# Mutating a minibinder against a bacterial pyrophosphokinase

The starting design was a 67-residue minibinder that laid its second and third helices against bacterial 2-amino-4-hydroxy-6-hydroxymethyldihydropteridine pyrophosphokinase. All structures and outcomes here were predicted, not measured, and real binding may differ.

Target sequence: MATNIRFSLLLLGSNVDADRNLETGFRMLSEQFTIGSKSPIYQSPPVGAPGTSDFLNQAVIIDDPPTYEQLRDQLRSIEALLGRKRSEDLNHPRTIDIDILALADKDLRILNDWPIDEALETFHHAAIPASLIAPDWRFPHSGKTIEETVRSLGPAPEGFLAVR

Starting binder: DYLRRIREILEAARRRPPRPEEQYRLMFEMYREMKDLRDRRGESPDARRDYEMGRSAMREFVRTYGQ

Here is the predicted structure of the unmutated complex.
């Protein structure tokens, strides 16, 4: 199948030494890819357990990404390097996630040939930062833009805010 | 059954709608299960189909109980 991938929308996330891990993760991305834009960093309250650290998330657009498989593999390598620095703590989870939220063509249509991460339409921690840098990207199934989708989610949970 | 936990959450919610304070946690739990599934099975056509089935279940939950 011919691919018209022009942009990739990524979500970086961390709740372990999150400022440093996001900074390092972004630097590694910028060394390997052409960065189109990045969102502010957002803080959200922990889910589930009291006393766990807040999550920090940031959305990033890569211009002219490689193939989906190459992008996925490179992102997994970045995650491993950051997690490998922390893997000597036998019970710690990985320190950073870099998710591919969506891929888009030159007309900002979100492509349906690859999975669209559900968080983009469901959770404020992905949808809000994404909407700041990719407001006009349009979903193939609904015809809605990311900005319109964020409006449909309603107000963000208490404690959700931009921090940088 | 790759989707068992996700279906359990949806079926339980149908029997007794979750309180507002539980809804976000359950949504996030369903999402995490979908992500763990995809990480374990990769991006094969079968894995994509399973992800889409989980996505549909989560969308039903969000549509019914989300804000």
């Amino acid at each position: 199948m011919a691919t018209n991938i022009r942009f990739s929308l990524l979500l970086l996330g961390s709740n372990v030494d999150a400022d440093r891990n996001l900074e390092t993760g972004f630097r590694m991305l910028s060394e390997q890819f052409t960065i189109g834009s990045k969102s502010p960093i957002y803080q959200s309250p922990p889910v589930g357990a009291p006393g766990t650290s807040d999550f920090l998330n940031q959305a990033v657009i890569i211009d002219d990404p490689p193939t989906y498989e190459q992008l996925r593999d490179q992102l997994r390598s970045i995650e491993a390097l950051l997690g490998r620095k922390r893997s000597e703590d036998l019970n710690h989870p990985r320190t950073i996630d870099i998710d591919i939220l969506a891929l888009a063509d030159k007309d900002l249509r979100i492509l349906n040939d690859w999975p669209i991460d559900e968080a983009l339409e469901t959770f404020h921690h992905a949808a809000i930062p994404a909407s700041l840098i990719a407001p006009d990207w349009r979903f193939p199934h609904s015809g809605k833009t990311i900005e319109e989708t964020v409006r449909s989610l309603g107000p963000a949970p208490e404690g959700f805010l931009a921090v940088r | 059954d790759y989707l068992r936990r996700i279906r359990e959450i949806l079926e339980a919610a149908r029997r007794r709608p979750p309180r507002p304070e539980e809804q976000y946690r359950l949504m996030f739990e369903m999402y995490r299960e979908m992500k763990d599934l995809r990480d374990r099975r990769g991006e094969s056509p079968d894995a994509r189909r399973d992800y889409e089935m989980g996505r549909s279940a989560m969308r039903e939950f969000v549509r019914t109980y989300g804000q």

On the binder's helix 2, Tyr24, Arg25, Met27 and Phe28 covered a target patch around Val47 and Phe123. Further along, Tyr31, Lys35 and Arg38 converged on the target's Asp117, with Lys35 also reaching Asp99. From helix 3, Arg55, Met58 and Arg59 met the target's Glu118.

## Tyr51 to Asn and Gln67 to Met

This design was set against the start, and its predicted binding was indistinguishable. On helix 3, Tyr51 had only grazed the target's Ile116 and Glu118, and Asn51 just brushed Glu118. The terminal Gln67 had no steady partner, and Met67 hardly reached the target's Leu153. Both positions seemed peripheral, and the start remained the baseline.

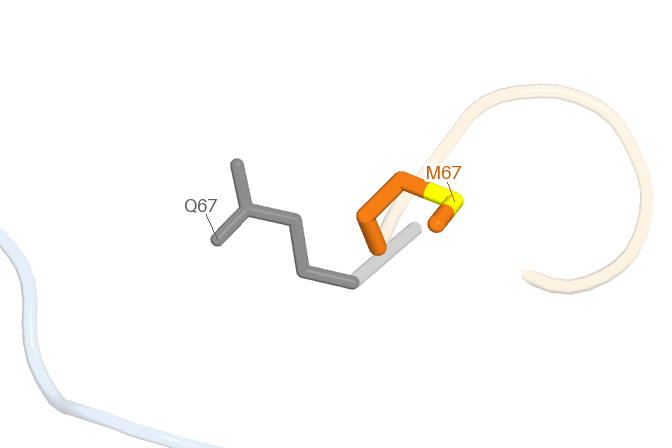
Gln67 to Met, with the old side chain gray and the new one orange; target residues, blue in the close-ups, were too distant to draw here. The close-ups each come from a single predicted structure, whose polar contacts are dashed; the text follows the consensus of the predictions, so the two can differ.

## Met34 to Leu and Met58 to Tyr

These mutations were made together, and predicted affinity rose sharply. Leu34 on helix 2 rested against the target's Glu118, as methionine had. On helix 3, Tyr58 kept its predecessor's Glu118 contact and added packing and a hydrogen bond to the target's Thr122, which the binder's Val62 now also touched. The tyrosine's ring and hydroxyl offered a plausible explanation, although this design could not separate the mutations. Both entered the baseline.

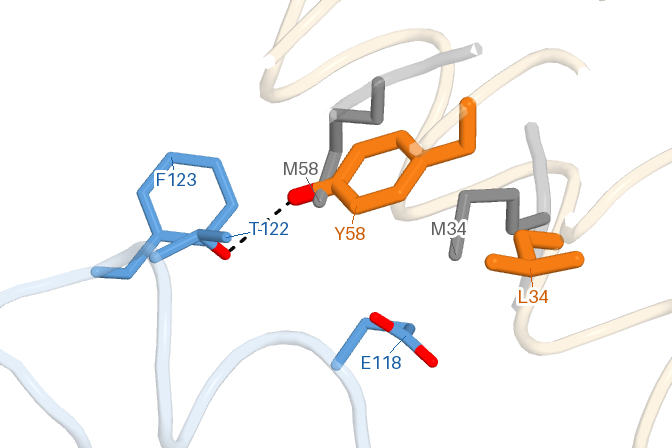
Met34 to Leu and Met58 to Tyr, with target Glu118, Thr122 and Phe123.

## Leu34 to Val

With valine here, the binder was predicted to grip about as well as the baseline. The shorter side chain nearly lost leucine's contact with the target's Glu118, suggesting that close packing at this spot contributed little. Leu34 stayed.

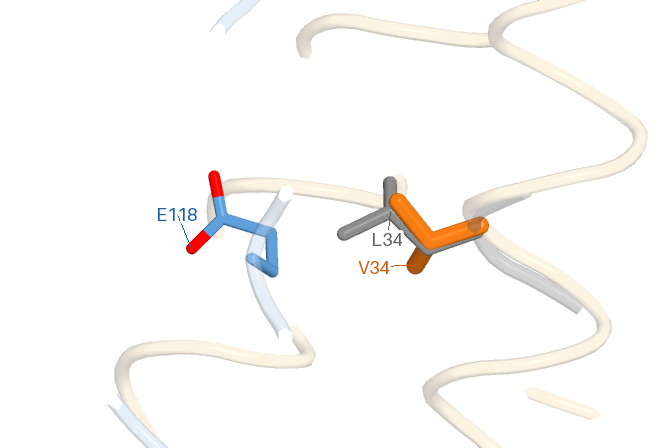
Leu34 to Val beside target Glu118.

## Arg41 to Gln

This substitution reduced computed affinity. Arg41, near the end of helix 2, had leaned on the target's Pro115, whereas glutamine scarcely reached it. The lost packing apparently outweighed any relief from removing a positive charge near the target's Arg72, and the mutation was dropped.

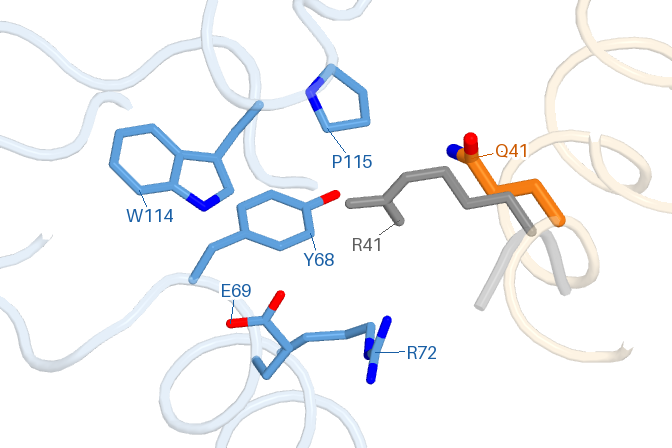
Arg41 to Gln, with target Tyr68, Arg72, Trp114 and Pro115.

## Lys35 to His

Once histidine was introduced midway along helix 2, the modelled interaction weakened. Lysine had formed a salt bridge with the target's Asp99. Histidine still touched that residue and hydrogen-bonded to it, but a mostly neutral ring was probably a poorer partner for a carboxylate. Lys35 was retained.

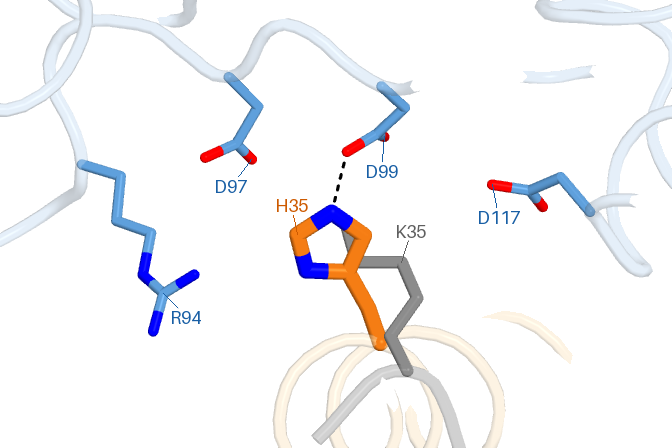
Lys35 to His among target Arg94, Asp97, Asp99 and Asp117.

## Tyr31 to Leu

Compared with the baseline, this design showed inferior predicted binding. Leucine preserved the packing from helix 2 against the target's Glu118, Ala119 and Phe123, but gave up tyrosine's contact and hydrogen bond with Asp117. Hydrophobic bulk alone seemed insufficient here, and Tyr31 stayed.

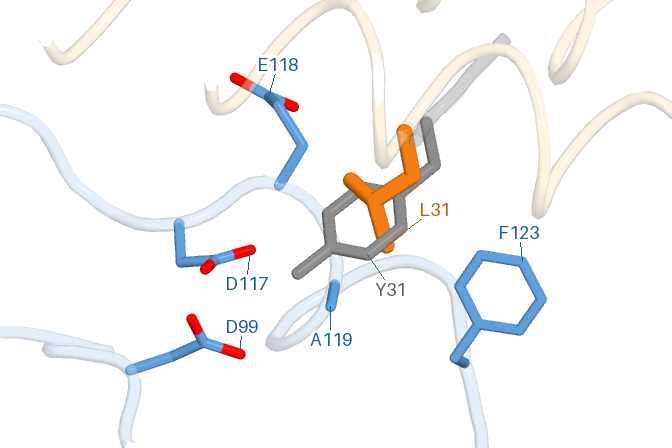
Tyr31 to Leu, with target Asp117, Glu118, Ala119 and Phe123.

## Arg38 to Tyr

Helix 2 received a tyrosine at position 38, and expected affinity fell. The ring maintained contact with the target's Pro115 and found a hydrogen bond to Tyr68, but arginine's salt bridge to Asp117 disappeared. The neutral bond apparently did not repay the lost charge pair, so the baseline stood.

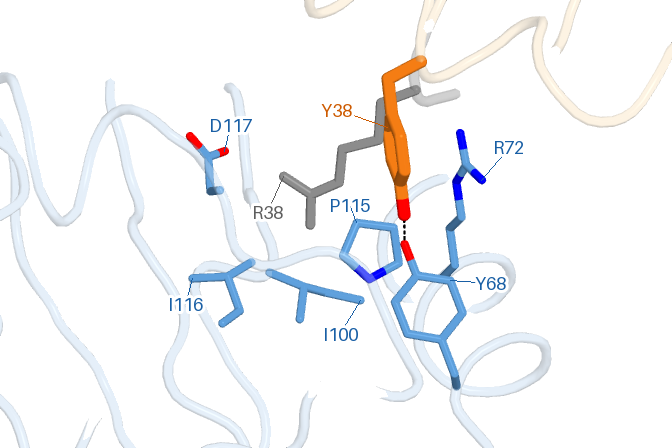
Arg38 to Tyr near target Tyr68, Pro115 and Asp117.

## Arg32 to Tyr and Arg38 to Asp

With both helix 2 mutations, the binder was predicted to grip far worse. Arg32 had lain against the target's Leu90, near Arg94, while Arg38 had paired with Asp117. No reliable pose emerged, so new contacts could not be read. An aspartate facing Asp117 might have been repelled, but neither mutation could be blamed alone. Both were discarded.

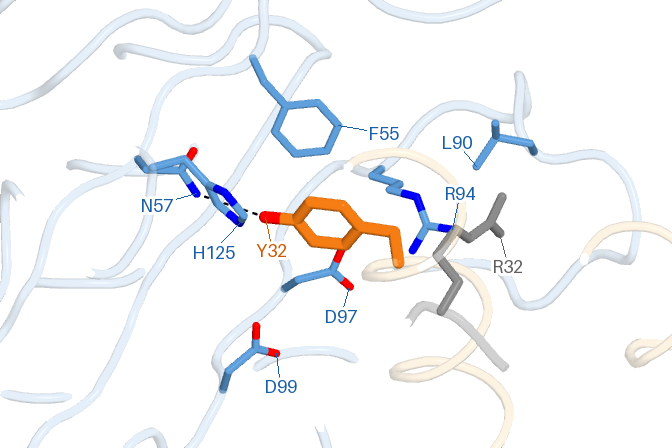
Arg32 to Tyr, with target residues including Leu90, Arg94 and Asp97.

## Arg55 to Met

This substitution greatly reduced predicted affinity. Arg55 on helix 3 had rested against the target's Glu118, and the methionine design could not be placed with confidence. Losing a positive charge beside an acidic surface may have mattered, though the baseline contact did not explain so large a drop. Arg55 was kept.

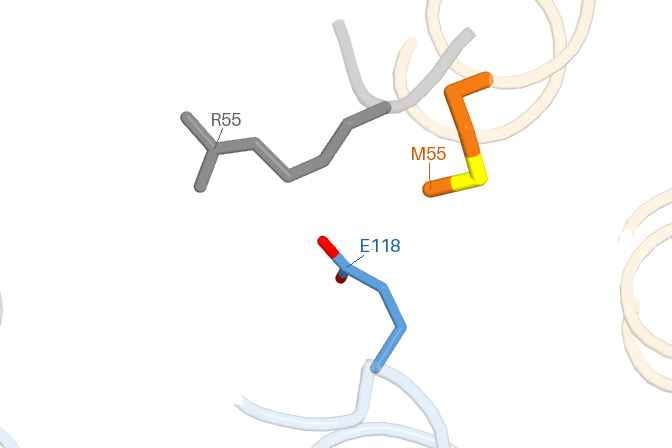
Arg55 to Met beside target Glu118.

## Arg32 to Gln

Once glutamine replaced this arginine, the computed interaction strengthened. Arg32 had touched the target's Leu90, but at the price of sitting near the like-charged Arg94. Gln32 made no lasting contact, so the gain plausibly came from relieving repulsion. Elsewhere, the binder's Arg59 gained a salt bridge to target Glu121, while its Asp39 lost one to target Arg86. Gln32 joined the baseline.

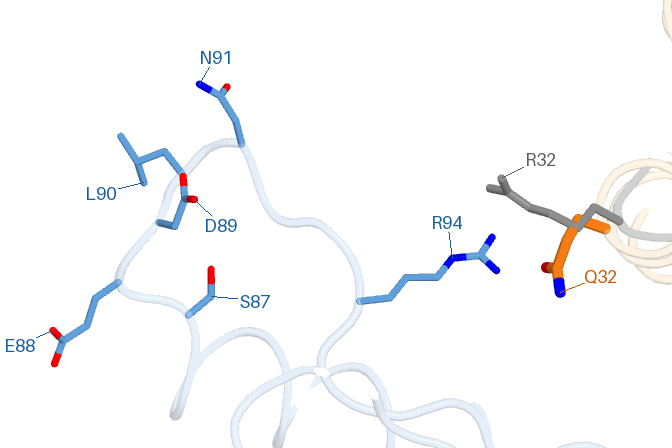
Arg32 to Gln, with target Ser87 through Asn91 and Arg94.

## Tyr58 to Leu

Set against the new baseline, this design was far inferior in predicted binding. Leucine still met the target's Glu118 but lost the packing and hydrogen bond to Thr122. The pose shifted, pulling the binder's Leu34 off target Glu118 and its Arg38 off target Asp99 and Pro115. In this background, Tyr58 appeared to help seat the whole binder, and it was retained.

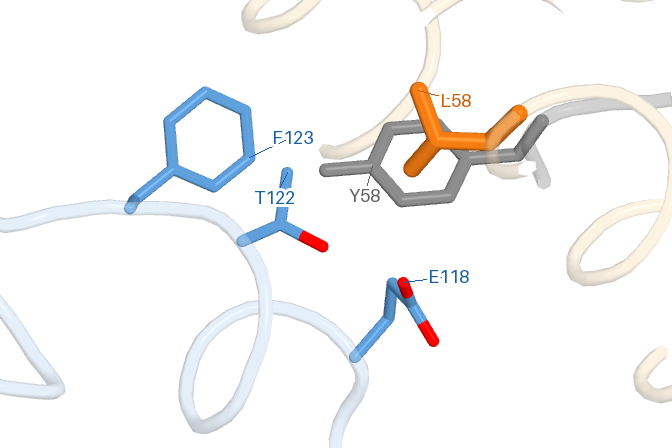
Tyr58 to Leu, with target Glu118, Thr122 and Phe123.

## Phe28 to Tyr and Tyr31 to Arg

The binder was changed at both helix 2 aromatics, and modelled affinity fell. Tyr28 kept the target's Val47 and Phe123 but exchanged Phe55 for His125. Arg31 replaced tyrosine's hydrogen bond with salt bridges to target Asp99 and Asp117, while the binder's Lys35 and Arg38 lost bridges to Asp97 and Asp99, respectively. The added arginine may have competed with its neighbours, though its effect was not isolated. Neither mutation was kept.

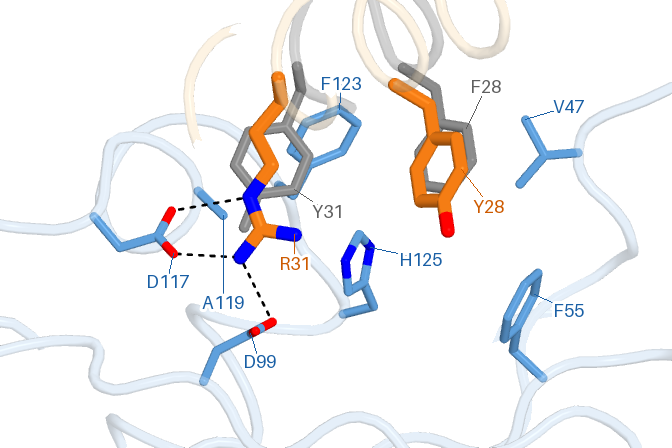
Phe28 to Tyr and Tyr31 to Arg, with target Val47, Asp99, Asp117 and Phe123.

## Asp39 to Glu

With the longer acid on helix 2, the binder's predicted grip was about the same. A salt bridge to the target's Arg76 replaced a backbone hydrogen bond to that residue. However, the binder's Arg38 lost its bridge to target Asp99, and its Arg41 came near the positive target Arg72. Gains and losses may have cancelled, and Asp39 stayed.

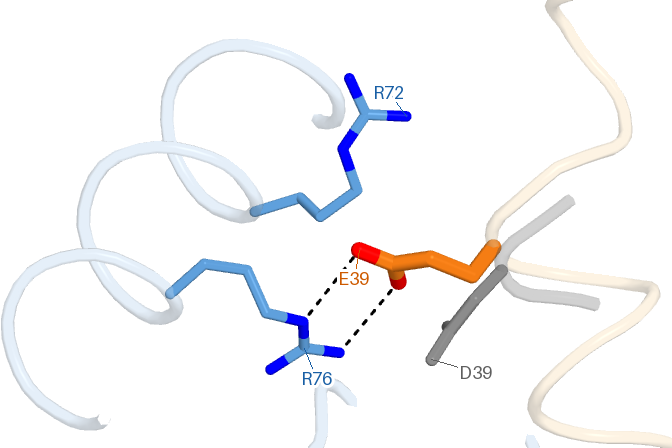
Asp39 to Glu near target Arg72 and Arg76.

## Leu34 to Ala and Asp39 to Ser

These substitutions sharply reduced expected affinity. Leu34 had contacted the target's Glu118, and Asp39 had made a backbone hydrogen bond with Arg76. The pair removed bulk and charge together, but without a trustworthy pose the cause remained unresolved. The baseline was unchanged.

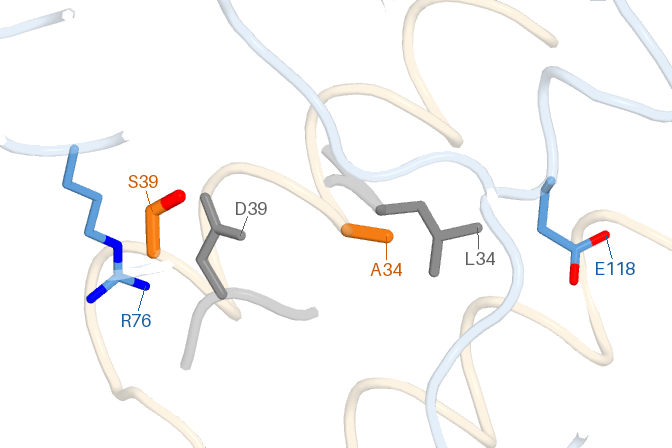
Leu34 to Ala and Asp39 to Ser, laid onto the earlier design's pose, with target Arg76 and Glu118.

## Arg41 to Tyr

Once tyrosine occupied position 41, the predicted interaction strengthened. Arginine had packed only against the target's Pro115, whereas the ring also engaged Trp114, and both were natural partners for an aromatic face. The binder's Arg38 traded its salt bridge with target Asp99 for hydrogen bonds to the target backbone at Ile100 and Pro115. Tyr41 was carried forward.

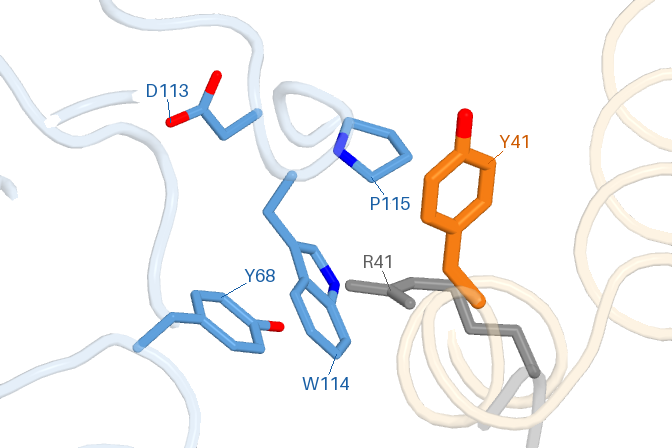
Arg41 to Tyr, with target Tyr68, Asp113, Trp114 and Pro115.

## Tyr41 to Glu

Against that baseline, the glutamate design was far inferior in computed binding. It still touched the target's Pro115 but lost Trp114, and the binder's Met27 left target Thr122. Besides offering less packing surface, the carboxylate was probably unwelcome near the target's Asp113. Tyr41 stayed.

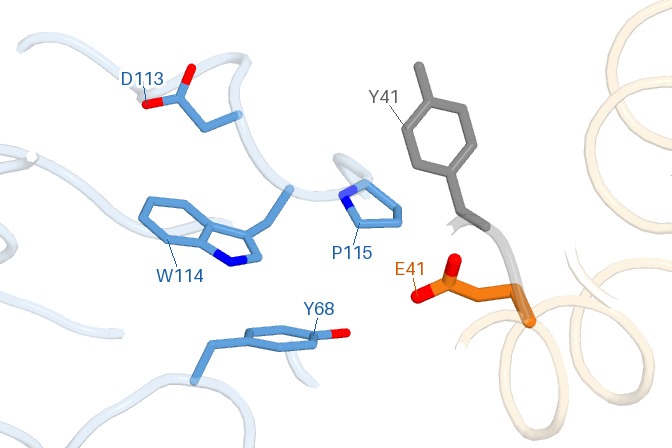
Tyr41 to Glu beside target Asp113, Trp114 and Pro115.

## Arg59 to Gln

This mutation neutralized a charge on helix 3, and predicted affinity fell. Arginine had bridged to the target's Glu118 and Glu121, whereas glutamine only touched and hydrogen-bonded to Glu118. The binder's Tyr41 also slipped off target Trp114. The glutamates seemed to prefer a cation, and Arg59 was retained.

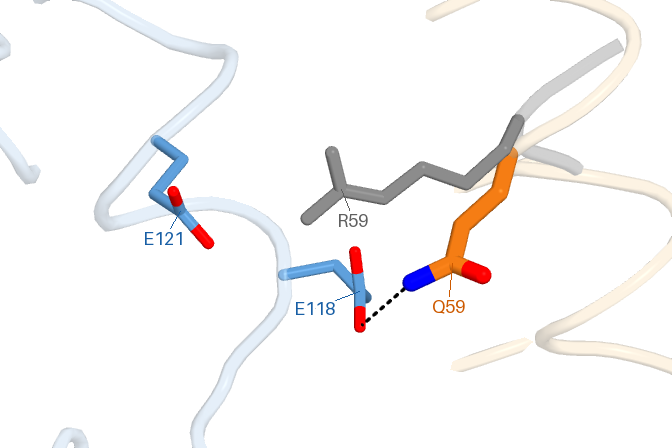
Arg59 to Gln, with target Glu118 and Glu121.

## Gly42 to Lys and Tyr58 to Leu

With this pair, the binder was predicted to grip about as well as the baseline. Leu58 again lost the target's Thr122. At the end of helix 2, where Gly42 had only skimmed target Trp114, Lys42 lay against it and formed a salt bridge with Asp113. This may have offset the loss, but Gln32 and Tyr41 had also arrived since Tyr58 was introduced, and Tyr41 was absent from the earlier Leu58 design, so lysine could not take sole credit. Neither mutation was adopted.

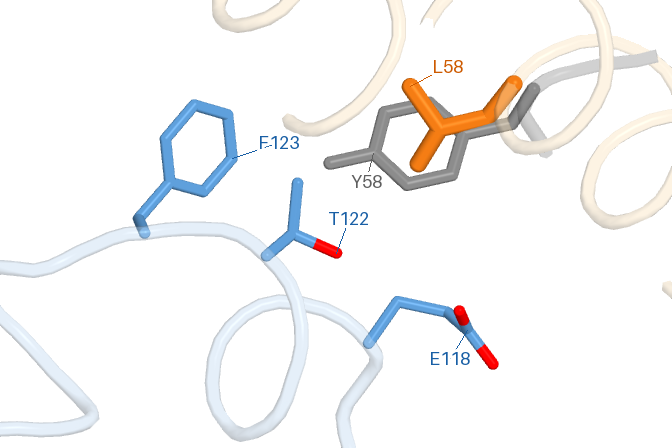
Tyr58 to Leu near target Glu118, Thr122 and Phe123.

## The final design and the target's preferences

The best design carried Gln32, Leu34, Tyr41 and Tyr58. Its predicted binding was far better than that of the start, and its interface was modelled with confidence.

Final binder: DYLRRIREILEAARRRPPRPEEQYRLMFEMYQELKDLRDRYGESPDARRDYEMGRSAYREFVRTYGQ

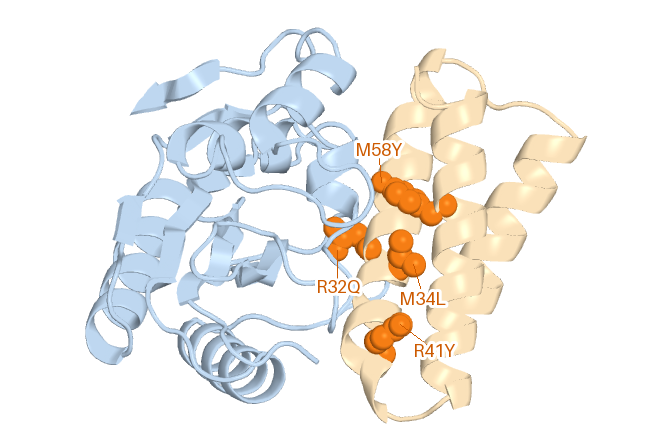
The final complex, with the target pale blue, the binder pale orange and side chains that differ from the start as orange spheres.

The predictions favored positive binder side chains along the target's acidic surface: Lys35 at Asp99, Arg38 at Asp117, Arg55 at Glu118, and Arg59 at Glu118 and Glu121. They also favored binder tyrosines, with Tyr31 and Tyr58 combining packing with hydrogen bonds to target Asp117 and Thr122, respectively, and Tyr41 covering target Trp114 and Pro115. The binder's Tyr24, Met27 and Phe28 supplied hydrophobic cover around target Val47 and Phe123, though none was varied alone.

Binder position 34 tolerated valine, and position 39 took either acid. The predictions argued against neutralizing the interface cations, putting glutamine or glutamate at position 41, and trading the interface tyrosines at 31 or 58 for leucine without support elsewhere. Positive charge was not welcome everywhere, however: at binder position 32, beside the target's Arg94, they favored neutral glutamine over arginine.